# Mutating an antibody Fv against the copper chaperone CopZ

The surface that this antibody covers on CopZ, a copper chaperone from Staphylococcus aureus, centres on a loop running into a helix, with a pair of cysteines at the junction. Neighbouring loops and the end of a second helix form its rim.

Target sequence: MSQEILNVEGMSCGHCKSAVESALNNIDGVTSADVNLENGQVSVQYDDSKVAVSQMKDAIEDQGYDVV

Starting Fv: VH: QVQLVESGGGVVRPGRSLRLSCAASGFTLSDYDMNWVRQAPGKGLEWVAYISDDGSTTYYRDSVKGRFTISRDDSKNTLYLQMNSLRTEDTAVYYCARFVYSYDTERGQLLSEAVWGLGTTVTVSS VL: DIVMTQSPLSLSVTPGEPASISCRSSQSLLLPNGLNNVDWYLQKPGHSPQLLIYLASRRLSGVPDRFSGSGSGTEYTLKISRVEAEDVGVYYCMQEYLYRYTFGQGTKLEIK

Predicted structure:
């Protein structure tokens, strides 16, 4: 199992957190996703044989937030 | 049915402490972020404190920070508000609440419904 | 803190007539995804608050379609197309920013 920490701009609310966490948890191979609204970080636990970091970034950006 | 019931309110003098409890039934408290909201007599709603579902993150309105502590005991399905150094301006009905916060922007789905308790009254007077 | 300012603070309406309540925020509540993070609550006399509208315009399941929400940025409106006796109470707008919440002052709706 691997961990990735993504820096994401624009998440300011619980709706933002829930949307991003839901989008990531729907990816096959992601086991958990945790958003910290204070520092804009998203911690993702995942199976790197099933999912690439680019898929995580795409999922977050599809929710309207910029990954930096 | 989904329900929140507050208890622990009362009449106390300034400087004293109270602990409020909020018992959840019909849902698992550890699945949700939770809040306390208060309403002074004849006044509007005022948010007090937030706690995340895993208990790792808490936030407070500035006027209560350092005096109030929100906590949860998920084995008892209960939310708490420890109120120290109470002031007359803390006089209010206190509600515990589960806000609507889970939302999939693409599908527009609501992941949780809002639930509010019935409130418990805290009176701080000399 | 973000200040939410409601107008009017009191409203007296003949049954069957429309009502409109506005809420202004001290900063934009428009999210980067295009949604506006404003909720509307009704507190009926003797009851806890109940949610009507979330994300500015989305009506909660079971809320009558005579209720509608609109607005963007710093200006938000709740409209009731035809007021009924059951609509009496105090209406609040609410916002959330980084898990800090603020409510408007409330608008008391009465039937005249």
């Amino acid at each position: 199992m691997s961990q990735e920490i993504l820096n994401v701009e624009g998440m300011s609310c619980g709706h933002c957190k829930s949307a991003v966490e839901s989008a990531l948890n729907n990816i096959d191979g992601v086991t958990s996703a945790d958003v910290n609204l204070e520092n804009g970080q998203v911690s993702v636990q995942y199976d790197d044989s099933k999912v690439a970091v680019s898929q995580m970034k795409d999922a977050i950006e599809d929710q309207g937030y910029d990954v930096v | 049915q989904v329900q929140l019931v507050e208890s622990g309110g009362g009449v106390v003098r300034p400087g004293r402490s109270l602990r409020l409890s909020c018992a959840a039934s019909g849902f698992t408290l550890s699945d949700y972020d939770m809040n306390w909201v208060r309403q002074a007599p004849g006044k509007g709603l005022e948010w007090v404190a937030y706690i995340s579902d895993d208990g790792s993150t808490t936030y407070y309105r500035d006027s209560v920070k350092g005096r109030f502590t929100i906590s949860r005991d998920d084995s008892k399905n209960t939310l708490y508000l420890q109120m120290n150094s109470l002031r007359t301006e803390d006089t209010a009905v206190y509600y515990c609440a589960r806000f609507v916060y889970s939302y999939d922007t693409e599908r527009g789905q609501l992941l949780s419904e809002a639930v509010w308790g019935l409130g418990t009254t805290v009176t701080v007077s000399s | 803190d973000i200040v939410m300012t409601q107008s009017p603070l009191s409203l007296s309406v003949t049954p069957g007539e429309p009502a409109s309540i506005s809420c202004r925020s001290s900063q934009s509540l428009l999210l980067p995804n295009g949604l506006n993070n404003v909720d509307w609550y009704l507190q009926k006399p003797g009851h806890s608050p109940q949610l009507l509208i979330y994300l500015a315009s989305r009506r909660l399941s079971g809320v009558p379609d005579r209720f509608s929400g609109s607005g963007s940025g710093t200006e938000y409106t709740l409209k009731i197309s035809r007021v009924e006796a059951e609509d009496v109470g105090v209406y609040y707008c609410m916002q959330e920013y980084l898990y800090r919440y603020t409510f408007g002052q409330g608008t008391k709706l009465e039937i005249k």

All structures and binding effects here are computed, and none of these antibodies has been made or assayed. Binder residues carry the prefix H: (heavy chain) or L: (light chain) and are numbered sequentially along each chain. Unprefixed residues, including the histidine H15, belong to CopZ.

In the starting model, the light chain surrounds the cysteine loop. L:L31 rests on C13 and C16, L:L55 lies against H15, and CDR-L3 spans S12, C13, G14 and L37. The heavy chain approaches the central helix through CDR-H3, while H:Y59 hydrogen-bonds to E38. Each candidate is built from, and compared with, the best design so far, called the parent sequence.

## 1. H:Y101L

The predicted effect of H:Y101L is positive, and this candidate becomes the parent sequence. The tyrosine, in CDR-H3, lies against G14 and makes a backbone hydrogen bond to S18. Leucine gives up that bond but covers both G14 and H15. Nearby, the H:S102 backbone gains a hydrogen bond to H15, and H:Y103 settles against S18 and S22, suggesting that the smaller side chain lets this version of the loop fit the helix more closely.

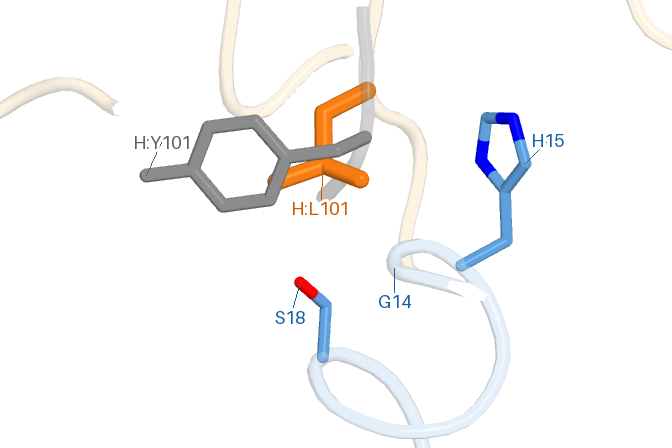
H:Y101L beside G14, H15 and S18, with the old side chain in gray, the new one in orange and target residues in blue. Only one of the repeated predictions is pictured each time, with dashes for its possible hydrogen bonds; the text counts only contacts that most of the models share.

## 2. H:L111I

H:L111I has a strongly negative predicted effect and is discarded. This CDR-H3 leucine only grazes S18, yet with isoleucine the antibody cannot be placed reliably on CopZ. So light a contact does not explain the loss, although branching nearer the backbone may disturb the loop in this sequence context.

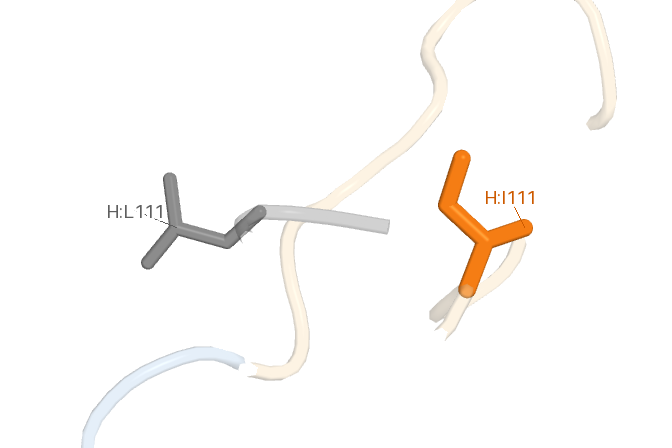
H:L111I, with the old binder superimposed on the new pose and no target residue near enough to draw.

## 3. H:T58S, H:V100T and L:Y97H

Together, H:T58S, H:V100T and L:Y97H give a negative predicted effect, so the parent sequence stands. Position H:58, in CDR-H2, has no lasting target contact either way. H:V100T loses a faint touch on H15, and L:Y97H loosens the packing on S12. CDR-H3 also trades contacts, gaining backbone hydrogen bonds to S18 and S22 while losing the one to H15 and packing on G14 and S18. This candidate alone cannot show which mutation is responsible.

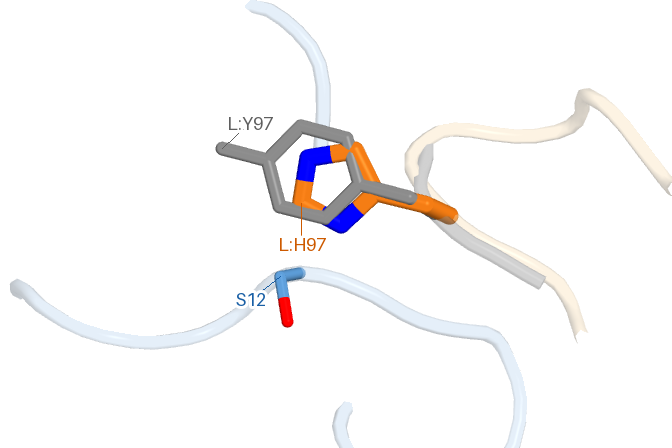
L:Y97H next to target residue S12.

## 4. H:S102G and H:L111I

For H:S102G with H:L111I, the predicted effect is negative, and the pair is set aside. Glycine keeps the backbone hydrogen bond to H15, and isoleucine brushes S18 as leucine does. The cost may lie elsewhere: H:Y103 stops packing against S18 and S22, and L:L98 against L37, which a new hydrogen bond from H:E106 to N26 apparently fails to offset.

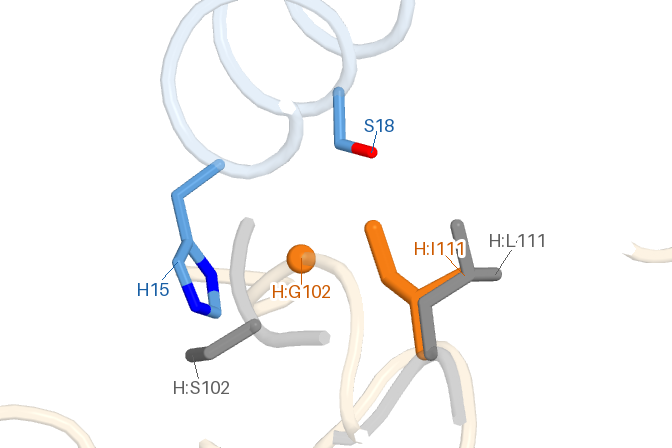
H:S102G and H:L111I with target residues H15 and S18.

## 5. H:Y103V and L:P32T

Combining H:Y103V with L:P32T has a roughly neutral predicted effect, leaving the parent sequence unchanged. Valine only skims S18, A19 and S22, whereas tyrosine rests on both serines. In CDR-L1, threonine preserves the proline's packing on G10 and Y65 and adds a hydrogen bond to the G10 backbone. That bond and other gains, including a salt bridge from L:R100 to E38, may compensate for the missing ring.

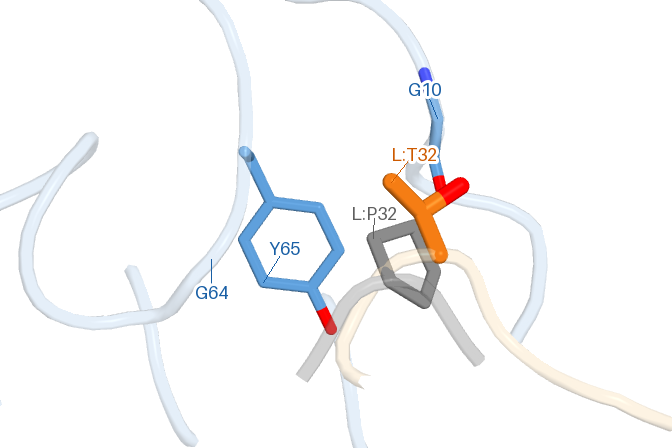
L:P32T among target residues G10, G64 and Y65.

## 6. L:Y97H

On its own, L:Y97H is predicted to make little difference and is not adopted. The smaller histidine ring makes only marginal contact with S12, so the tyrosine's full packing seems dispensable. This points to the heavy-chain mutations, alone or in combination with this one, as the source of the loss in candidate 3.

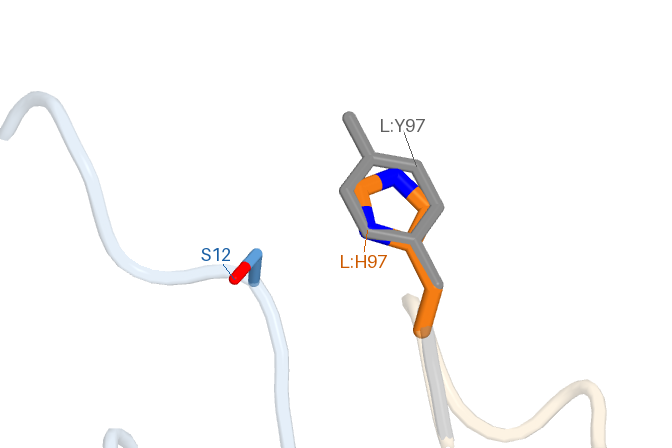
The L:Y97H site and target residue S12.

## 7. L:L55Q and L:Y97T

The predicted effect of L:L55Q plus L:Y97T is strongly negative, and neither is kept. In the parent sequence, L:L55 of CDR-L2 lies against H15 and L:Y97 against S12; the candidate has no dependable binding pose. A polar amide may support the histidine ring less well than leucine does, but the loss of the aromatic ring at L:97 could also matter.

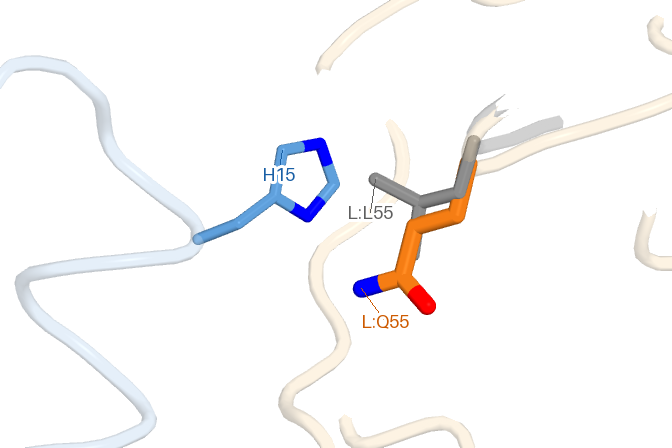
L:L55Q alongside target residue H15.

## 8. L:E96Y

L:E96Y is rejected, with a large negative predicted effect. This CDR-L3 glutamate sits against C13 and hydrogen-bonds to the G14 backbone. A carboxylate suits the start of a helix, where backbone amides lack partners. Tyrosine removes the charge and adds bulk, which plausibly explains why the model finds no convincing pose.

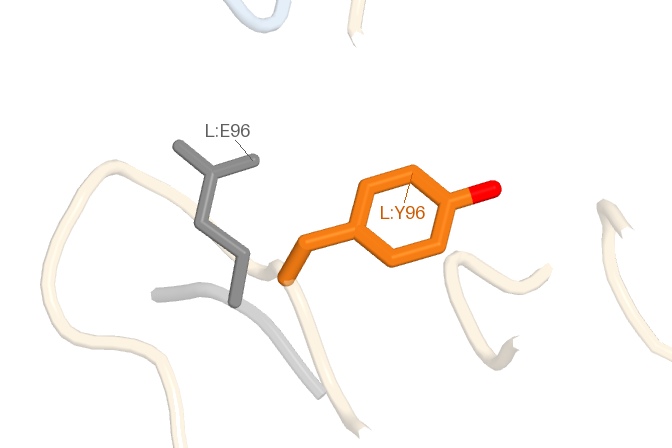
L:E96Y, with the old binder overlaid on the new pose and no target residue within drawing range.

## 9. L:N33T, L:N37I and L:Y99M

With L:N33T, L:N37I and L:Y99M, the predicted effect is sharply negative, and the parent sequence is retained. Before mutation, L:N33 lightly touches Q63, G64 and Y65, L:N37 hydrogen-bonds to H15, and L:Y99 leans on target L37. Afterwards the pose is too uncertain to assign contacts. An isoleucine side chain cannot bond to H15 as asparagine can, though the three mutations are not separated here.

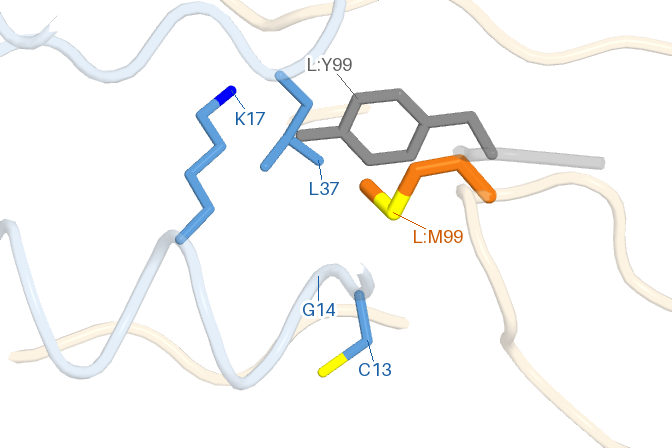
L:Y99M with target residues C13, G14, K17 and L37.

## 10. H:T58S and H:L101Y

Pairing H:T58S with the reversion H:L101Y yields a negative predicted effect, so leucine stays. Position H:58 again makes no stable contact. Tyrosine keeps G14 but loses the packing on H15, even as H:T105 gains hydrogen bonds to Q63. As in candidate 1, coverage of H15 appears valuable, perhaps more so than polar contacts at the rim.

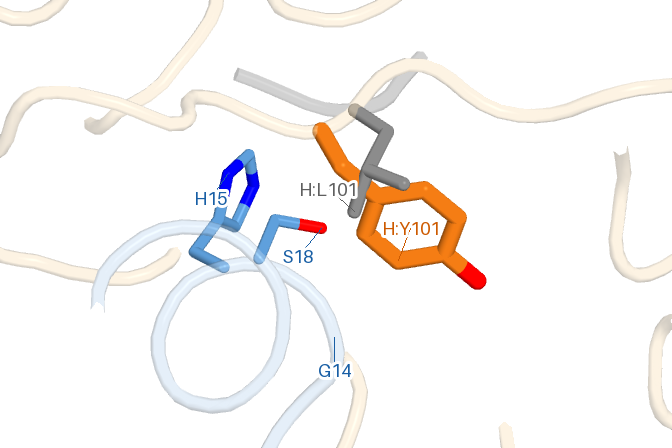
H:L101Y near target residues G14, H15 and S18.

## 11. L:P32S

L:P32S is negative in its predicted effect and is dropped. Serine hydrogen-bonds to the G10 backbone and still meets Y65, and H:Y103 picks up A19, but the proline's packing on G10 disappears. Threonine keeps that packing in the neutral candidate 5, albeit alongside another mutation, so a hydrogen bond alone may be a poor substitute for nonpolar contact.

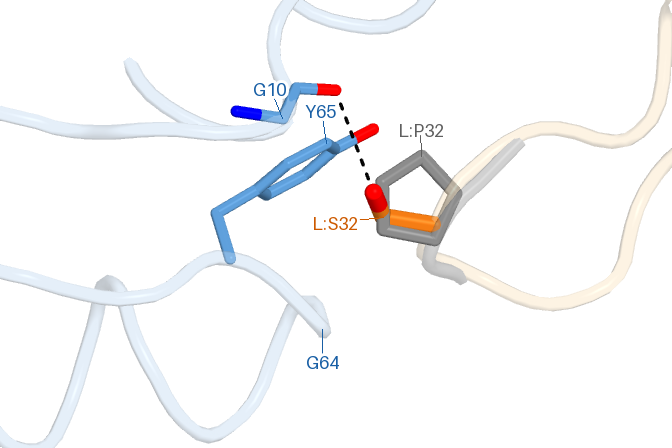
L:P32S with target residues G10, G64 and Y65.

## 12. H:L101Y and H:T105P

A strongly negative predicted effect follows from H:L101Y with H:T105P, and the candidate is discarded. In the parent sequence, H:L101 covers G14 and H15, while H:T105 has no persistent contact; the candidate yields no trustworthy pose. Since the same reversion costs less in candidate 10, proline may add to the damage by constraining the CDR-H3 backbone.

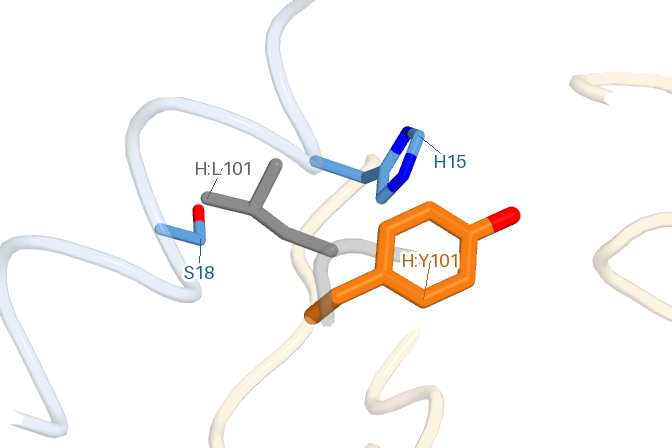
H:L101Y with target residues H15 and S18, the old binder superimposed on the new pose.

## 13. H:Y103H, L:P32M and L:Y97L

The combination of H:Y103H, L:P32M and L:Y97L has a large negative predicted effect and is not carried forward. It alters three packing sites at once: H:Y103 on S18 and S22, L:P32 on G10 and Y65, and L:Y97 on S12. Flexible methionine may fit poorly where compact proline sits, but without a reliable pose the cause remains open.

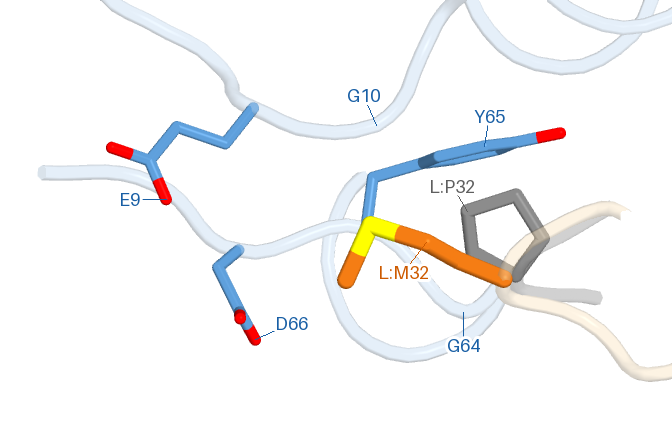
L:P32M with target residues E9, G10, G64, Y65 and D66.

## 14. H:L101Y, H:S102G and H:L111I

For H:L101Y, H:S102G and H:L111I together, the predicted effect is positive, and all three enter the parent sequence. Tyrosine now covers both G14 and H15. The backbone hydrogen bond at H:102 moves from H15 to S18, while the light touch at H:111 moves from S18 to H15. H:Y103 releases S18, but H:L110 packs against S18 and A19, and H:S112 hydrogen-bonds to H15.

This candidate differs from candidate 4 only at H:101, so tyrosine outperforms leucine alongside H:G102 and H:I111, reversing the preference in candidate 1. Glycine's backbone freedom may allow a loop arrangement that accommodates both the ring and the isoleucine.

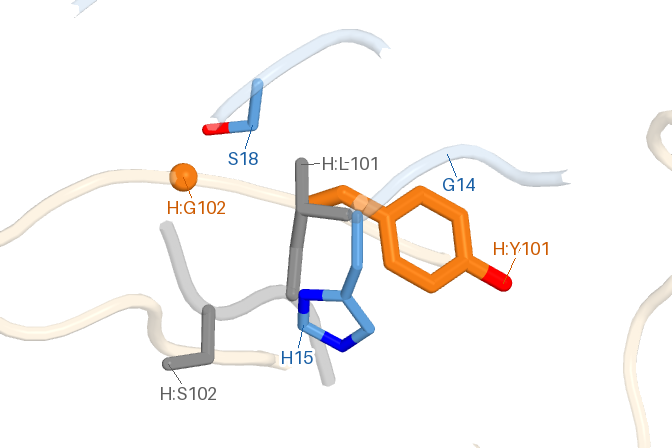
H:L101Y and H:S102G beside target residues G14, H15 and S18.

## 15. H:R107K and L:L60I

H:R107K and L:L60I bring a slightly positive predicted effect and join the parent sequence. Neither position, in CDR-H3 and CDR-L2 respectively, holds a steady contact with CopZ before or after. Both mutations are conservative, and the contacts do not account for the small gain.

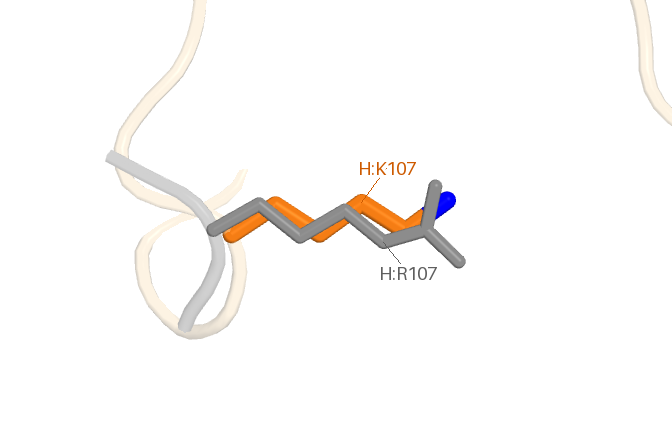
H:R107K, with no target residue close enough to show.

## 16. H:T105I and L:V38L

The predicted effect of H:T105I with L:V38L is essentially neutral, and the parent sequence stays. Neither site engages the target consistently in either form. Indirect changes appear to cancel: H:T57 gains a hydrogen bond to E38 and L:P32 shifts from G10 to G64, while H:L110 loses its packing on H15 and L:L98 on L37.

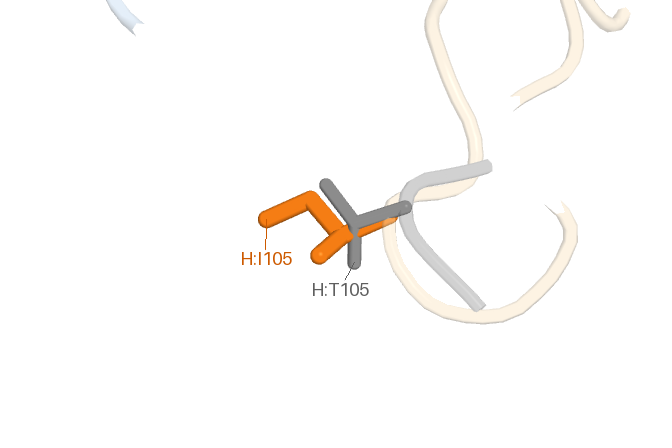
H:T105I, with no target residue in drawing range.

## 17. H:G102Y, H:I111L and L:V38L

Introducing H:G102Y, H:I111L and L:V38L has a negative predicted effect, and none is retained. Tyrosine merely grazes S18, losing the glycine's backbone hydrogen bond, although the H:Y103 backbone forms one instead. Position H:111 still brushes H15, and L:38 makes no lasting contact. Because L:V38L is tolerated in candidate 16, partly undoing the CDR-H3 combination is the likelier cause.

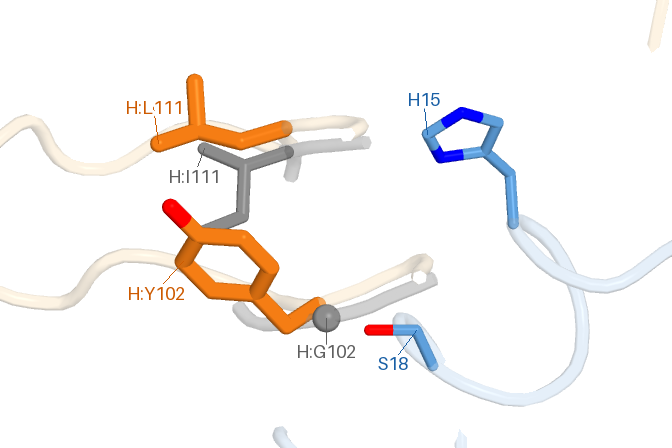
H:G102Y and H:I111L with target residues H15 and S18.

## The resulting design and what CopZ favors

Candidate 15 is the best design overall, with a confidently modelled interface and predicted binding far better than that of the starting Fv. It differs from the start by H:S102G, H:R107K, H:L111I and L:L60I, since H:101 returns to tyrosine.

Final Fv: VH: QVQLVESGGGVVRPGRSLRLSCAASGFTLSDYDMNWVRQAPGKGLEWVAYISDDGSTTYYRDSVKGRFTISRDDSKNTLYLQMNSLRTEDTAVYYCARFVYGYDTEKGQLISEAVWGLGTTVTVSS VL: DIVMTQSPLSLSVTPGEPASISCRSSQSLLLPNGLNNVDWYLQKPGHSPQLLIYLASRRISGVPDRFSGSGSGTEYTLKISRVEAEDVGVYYCMQEYLYRYTFGQGTKLEIK

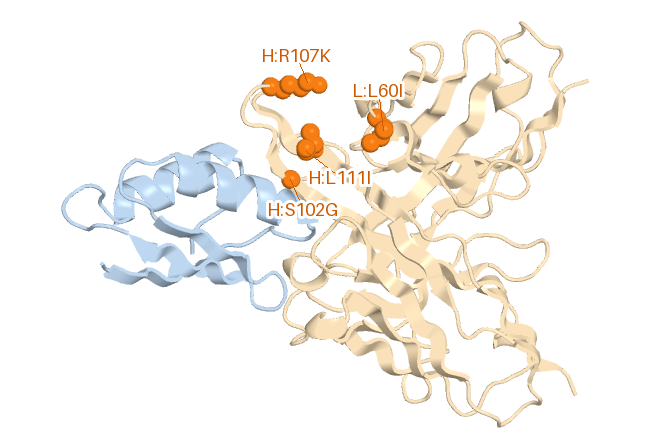
The final complex, with CopZ in pale blue, the binder in pale orange and side chains that differ from the start as orange spheres.

Around the cysteine loop, the predictions favor nonpolar packing combined with hydrogen bonds to the target backbone. L:L31 covers C13 and C16, L:E96 bonds to G14, and L:L98 pairs its backbone with that of S12 while sharing target L37 with L:Y99. Position L:32 suits a compact residue that reaches both G10 and Y65, and L:97 accepts tyrosine or histidine.

Along the helix, they favor enclosing H15 with the aromatic or aliphatic side chains of H:Y101, H:L110 and L:L55, plus a hydrogen bond from the small, polar H:S112. The H:G102 backbone holds S18, and H:Y103 extends the contact to S22. H:Y101, H:G102 and H:I111 are best treated as a set, since the same mutations fare poorly in partial combinations.

The predictions argue against tyrosine at L:96 and serine at L:32. Less certainly, because these changes occur only alongside others, they also disfavor proline at H:105, glutamine at L:55 and loss of the asparagine at L:37. Extra hydrogen bonds at the rim do not reliably improve predicted binding when packing nearer the centre is lost.